User: This site, on an ArnR1-like winged helix-turn-helix domain-containing protein from Methanothrix, mixes greasy helical surfaces with charged side chains. How can an antibody Fv cover the former without stranding the latter away from water or a partner?

Target: MARRTRLEVLSSILEICSGEGASKTRIVYQINLNFKNAGVYLKWLTDKGYLVKEGKMYKITPAGKEMLLGLKEICSILNIEEHMTEDKV

Starting design: VH: QVQLQESGPGLVKPSQTLSLTCSFSGFSLSTSVRAVGWIRQPSGKGLEWLAHIDHSDDKYYNPSLKSRLTISKDTSKNQVSLKITSVTAADTAVYFCAHLGRILLIIIYWGQGTLVTVSS VL: DIQMTQSTSSLSASVGDRVTITCRASQSIFNLVNWYQQKPGKAVKLLIYYDGNEQSGVPSRFSGSGSGTDYTLTISSLQQEDFATYFCQQADDLPITFGQGTKLEIK

Expert: It has to match shape and polarity together, and each mutation tests that match against the working design, the best so far. Every structure and every gain, loss or neutral effect here is a computational estimate, not a measurement. Numbering is sequential along each chain; binder residues are marked heavy or light, and the rest are the target's.

User: Evaluate the effect of light D51→S on affinity.

Expert: Predicted affinity decreases sharply. Light D51, in CDR-L2, lies against the target's R6 and forms a salt bridge with it. With serine, the complex cannot be modelled reliably. A short, neutral side chain cannot balance arginine's charge, which is the likely cause. The aspartate stays.

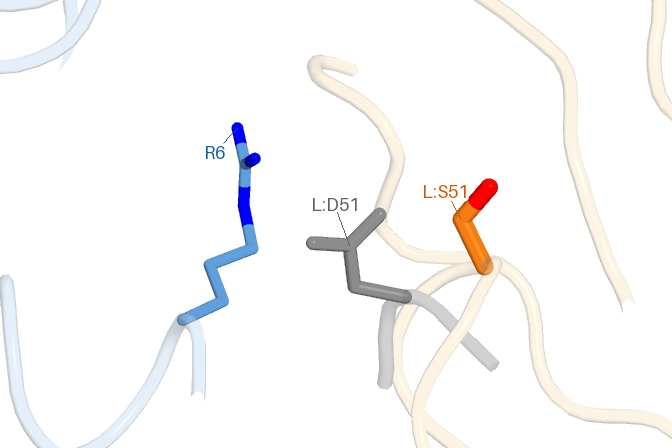
Light D51→S beside R6, with the old side chain gray, the new one orange and the target's residues blue. Throughout, dashed lines are the polar contacts of just the one model drawn; only those that persist from model to model count as bonds in the text.

User: Is heavy G101→N tolerated without loss of affinity?

Expert: Yes, and predicted affinity even improves. This CDR-H3 glycine only grazes I74, whereas asparagine hydrogen-bonds to the backbone of G70, where the lack of a side chain leaves the helix accessible. Heavy I106 and I108 gain contact with I74, and heavy R34 shifts its packing from I77 to E73. Heavy I108 leaves L78, and light D51 loses its packing against R6. The new bond and better coverage of I74 plausibly outweigh those losses. The mutation joins the working design.

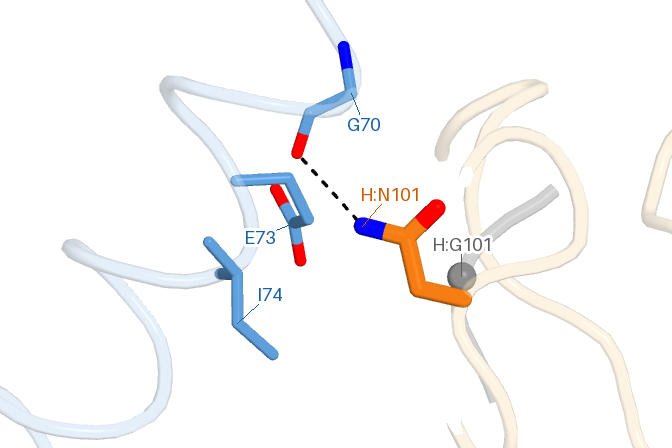
Heavy G101→N with the target's G70, E73 and I74.

User: Briefly: heavy R102→N and binding?

Expert: It greatly impairs predicted binding. Heavy R102, in CDR-H3, forms a salt bridge with E66, and the variant has no dependable modelled pose. Asparagine probably lacks both the reach and the charge to serve that glutamate, so arginine remains.

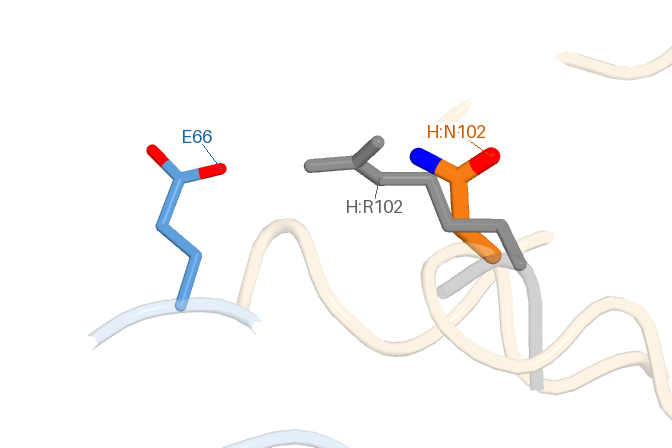
Heavy R102→N with the target's E66.

User: How's binding affected by heavy S32→N + heavy R102→N?

Expert: Very negatively, by prediction. Heavy S32, in CDR-H1, only brushes E66, while heavy R102 supplies the salt bridge. Again, no trustworthy pose emerges. Replacing the arginine is already very damaging alone, so this round shows only that heavy S32→N does not rescue it. Neither is kept.

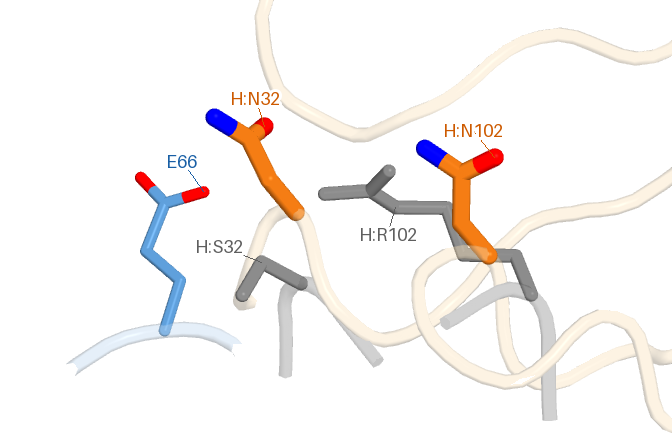
Heavy S32→N + heavy R102→N with the target's E66.

User: Is this binder improved by heavy L104→Q + light G52→L?

Expert: It appears not; predicted binding worsens. Heavy L104, in CDR-H3, nestles among M67, G70, L71 and I74. Glutamine keeps those neighbours and adds a hydrogen bond to the M67 backbone, while heavy N101 gains contact with I74. In CDR-L2, light L52 rests against T5, which glycine hardly reaches.

Burying an amide among nonpolar groups may cost more than the hydrogen bond repays, but the loss of a flexible glycine could also matter. Both mutations are set aside.

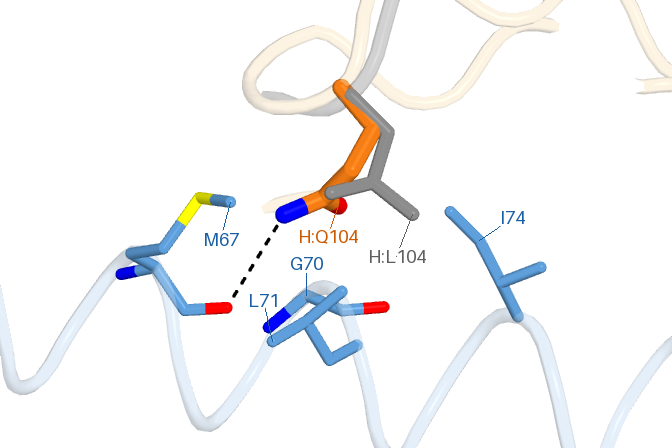
Heavy L104→Q among the target's M67, G70, L71 and I74.

User: Is the heavy R102→K variant expected to keep, gain or lose binding?

Expert: It is expected to lose binding. Lysine retains the positive charge but makes no lasting target contact, so the E66 salt bridge disappears. Charge alone seems insufficient: arginine's longer reach and broad, hydrogen-bonding tip probably matter too. The penalty is smaller than with asparagine, but arginine stays.

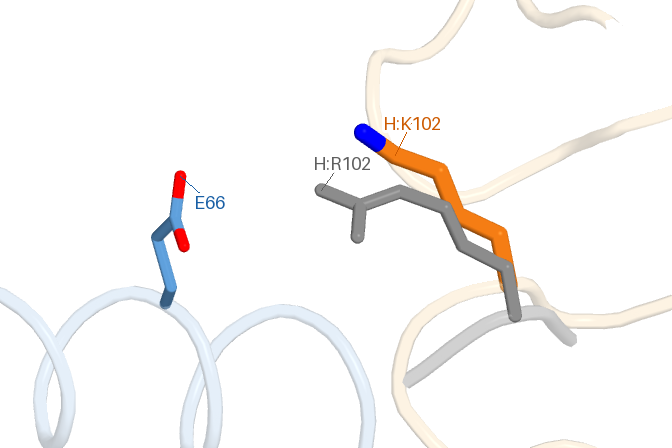
Heavy R102→K with the target's E66.

User: Evaluate the effect of heavy I103→V on affinity.

Expert: Computed affinity increases. This CDR-H3 isoleucine touches E66, M67 and G70. Valine, similarly branched but a carbon smaller, keeps only E66 and M67, and a hydrogen bond from light N53 to T5 also drops out. These contacts do not explain the gain. Valine enters the working design.

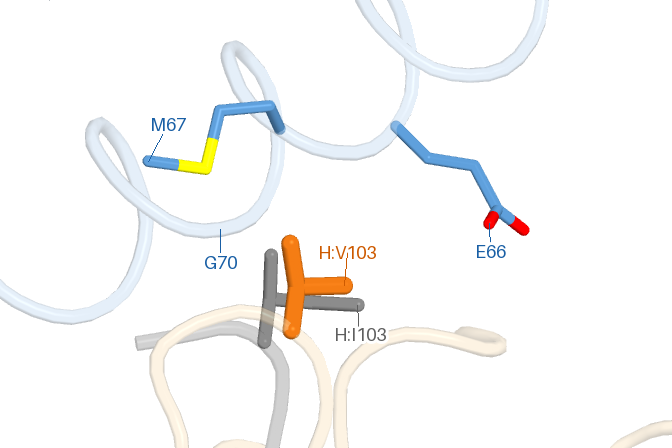
Heavy I103→V with the target's E66, M67 and G70.

User: Is heavy T31→K + light F30→Q tolerated without loss of affinity?

Expert: No, predicted affinity falls steeply. Heavy position 31, in CDR-H1, only skims E73 with either residue. Light F30, in CDR-L1, fits against R6, V40, Y41 and W44, with a backbone hydrogen bond to R6. Glutamine replaces all this with a hydrogen bond to W44. Light N31 also leaves R6, and light D92 loses its hydrogen bonds to W44 and K48.

Removing the ring from this aromatic patch is the likelier cause, although neither mutation is tested alone. Both are dropped.

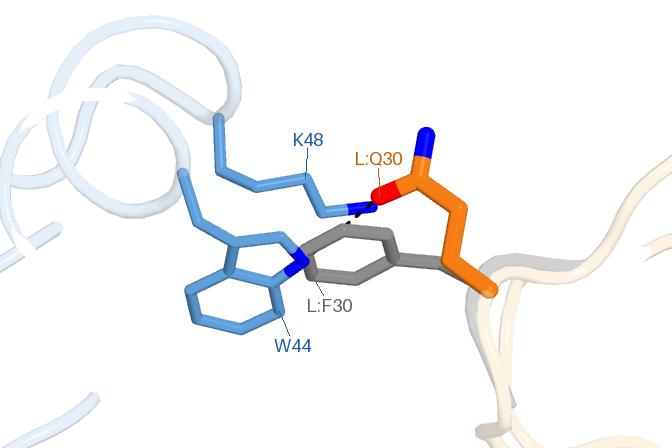
Light F30→Q with the target's W44 and K48, the old binder overlaid on the new pose.

User: Briefly: light Y49→F + light Q55→P and binding?

Expert: The pair improves predicted binding. Light Y49, a framework residue, contacts L7 and L78; phenylalanine keeps both and adds I74. In CDR-L2, light P55 settles against L78, which glutamine scarcely meets. Light Y50 loses contact with L7. Both mutations remove polar groups beside a hydrophobic surface, which may explain the gain, but their shares cannot be separated. They carry forward together.

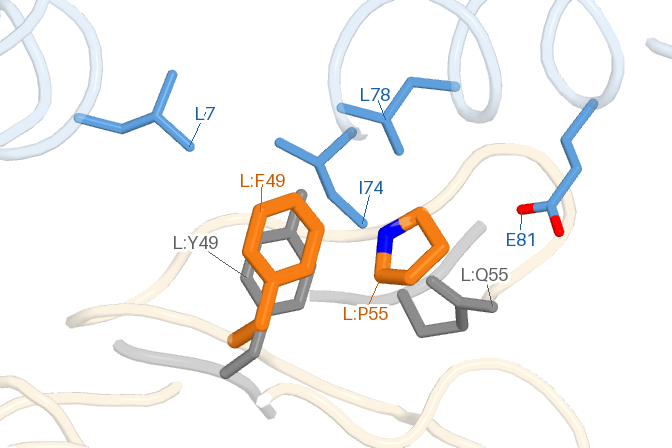
Light Y49→F + light Q55→P with the target's L7, I74, L78 and E81.

User: How's binding affected by heavy I108→Y?

Expert: Negatively, in the predictions. Heavy I108, in CDR-H3, lies against I74 and I77. Tyrosine keeps both and reaches L78, so the contacts alone do not account for the decline. Its bulk or hydroxyl may sit poorly among these aliphatic side chains. Isoleucine stays.

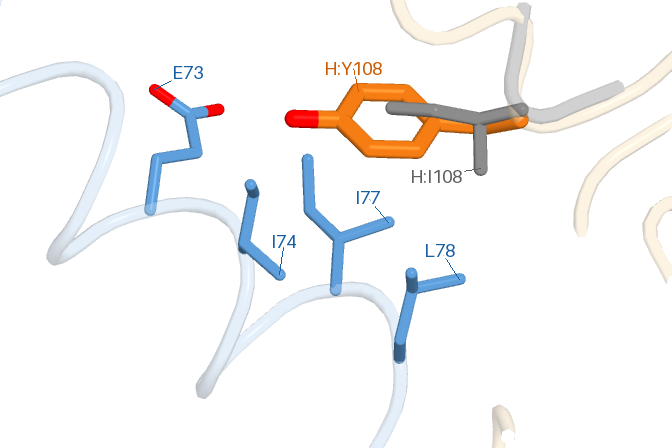
Heavy I108→Y with the target's E73, I74, I77 and L78.

User: Is this binder improved by light N53→L?

Expert: It appears not; predicted binding hardly changes. In the current working design, light N53 in CDR-L2 touches T5 and again hydrogen-bonds to it. Leucine gives up that bond but contacts both T5 and L7. Light D51 gains packing against R6 and a hydrogen bond to its backbone, while light F49 loses L7. The exchanges seem to cancel, and asparagine is retained.

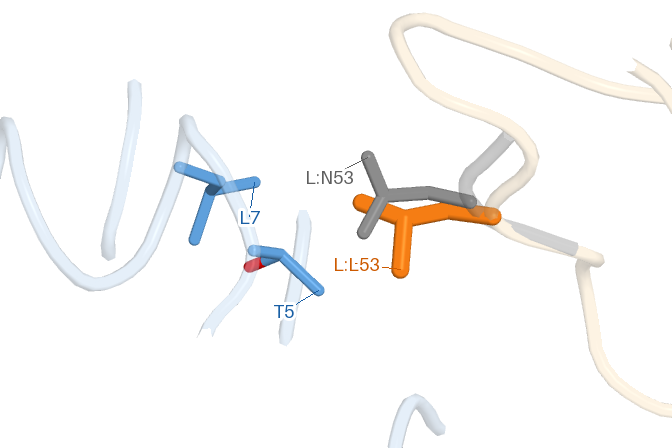
Light N53→L with the target's T5 and L7.

User: Is the light F49→I variant expected to keep, gain or lose binding?

Expert: It is expected to keep about the same binding. The ring spans L7, I74 and L78, whereas isoleucine reaches only L78. However, light Y50 regains L7, and light D51 rests against R6 and hydrogen-bonds to its backbone. These neighbours may compensate for the smaller side chain. The working design keeps phenylalanine.

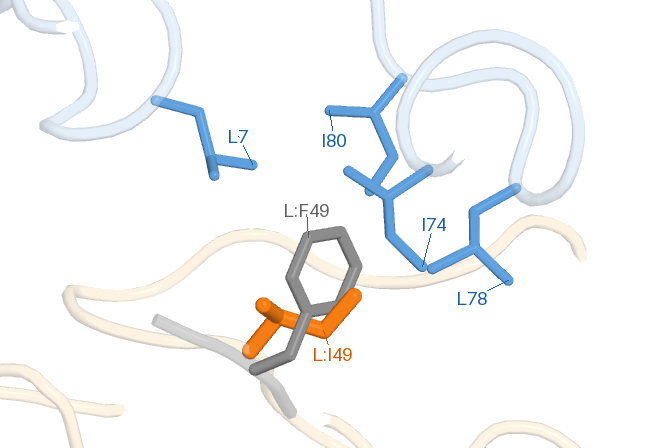
Light F49→I with the target's L7, I74, L78 and I80.

User: Evaluate the effect of heavy R34→M + heavy L104→F on affinity.

Expert: Modelled affinity decreases greatly. Heavy R34, in CDR-H1, forms a salt bridge with E73; methionine touches E73 and I77 but offers no charge. Heavy F104 keeps M67, L71 and I74 while trading G70 for L7. Heavy I106 and I108 both lose I74, though heavy N101 gains it and light Y50 gains L7. The missing salt bridge, a ring displacing its neighbours, or both could be responsible. Neither mutation is kept.

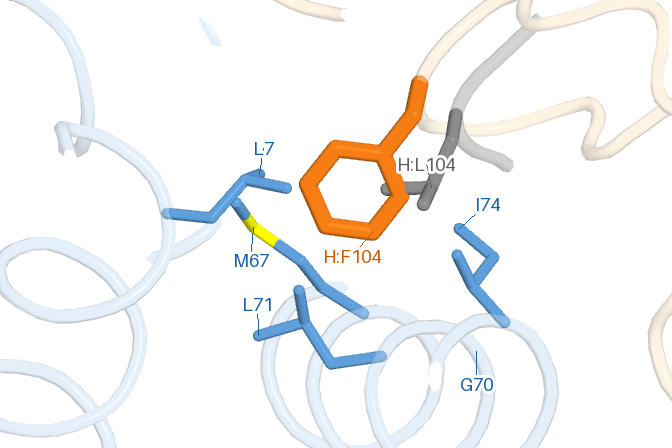
Heavy L104→F with the target's L7, M67, G70, L71 and I74.

User: Is heavy I108→V tolerated without loss of affinity?

Expert: Yes, with predicted affinity essentially unchanged. Valine contacts L78 in place of I74 and I77, exchanging one hydrophobic surface for another. Alongside the tyrosine round, this suggests that compact aliphatic residues suit the position. Isoleucine remains.

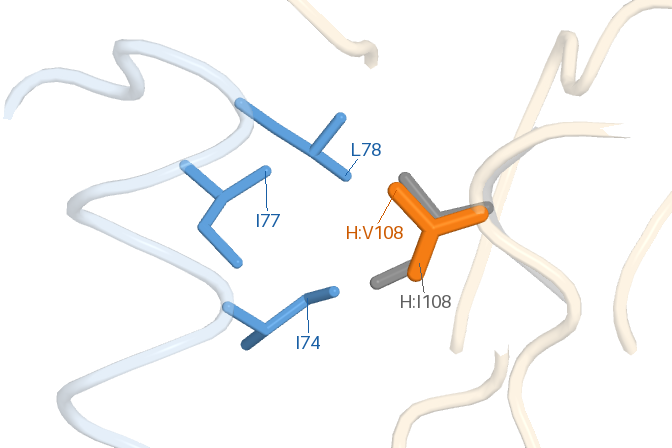
Heavy I108→V with the target's I74, I77 and L78.

User: Briefly: heavy L104→I + light L32→D and binding?

Expert: The pair severely impairs predicted binding. Heavy I104 retains M67, L71 and I74 but loses G70. Light L32, in CDR-L1, leans on W44, which aspartate hardly reaches. Light Y50 and N53 both gain contact with L7. Replacing tryptophan's nonpolar partner with a charge is a plausible cause, though altered branching at heavy 104 may contribute. Both are set aside.

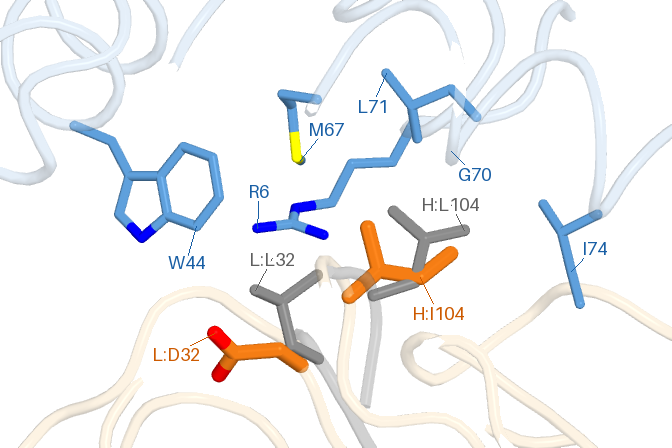
Heavy L104→I + light L32→D with the target's R6, W44, M67, G70, L71 and I74.

User: Which design ranks highest, and what does this target want from a binder?

Expert: The best carries heavy G101→N + heavy I103→V + light Y49→F + light Q55→P. It is predicted to bind far better than the start, with a confidently modelled interface.

Final design: VH: QVQLQESGPGLVKPSQTLSLTCSFSGFSLSTSVRAVGWIRQPSGKGLEWLAHIDHSDDKYYNPSLKSRLTISKDTSKNQVSLKITSVTAADTAVYFCAHLNRVLLIIIYWGQGTLVTVSS VL: DIQMTQSTSSLSASVGDRVTITCRASQSIFNLVNWYQQKPGKAVKLLIFYDGNEPSGVPSRFSGSGSGTDYTLTISSLQQEDFATYFCQQADDLPITFGQGTKLEIK

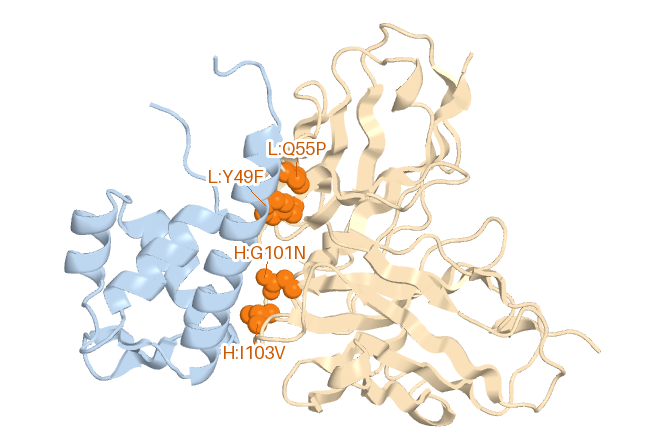
The final complex, with the target pale blue, the binder pale orange and side chains that differ from the start as orange spheres.

The predictions favor a hydrophobic centre over M67, L71, I74, I77 and L78. That means valine at heavy 103, leucine at heavy 104, isoleucine or valine at heavy 108, and phenylalanine or isoleucine at light 49 alongside proline at light 55. Asparagine at heavy 101 adds a bond to the G70 backbone.

Around that centre, they favor matched charges, most clearly arginine at heavy 102 for E66 and aspartate at light 51 near R6. Heavy R34 facing E73, and nonpolar light F30 and L32 against W44, also look worth preserving, though their evidence, like that for heavy L104, comes from paired mutations. Light D92 bonds to W44 and K48 but is untested.

The predictions argue against neutralizing those charges, substituting lysine at heavy 102, placing tyrosine at heavy 108 and, less certainly, making the hydrophobic contacts polar. An added contact does not by itself mean better predicted binding.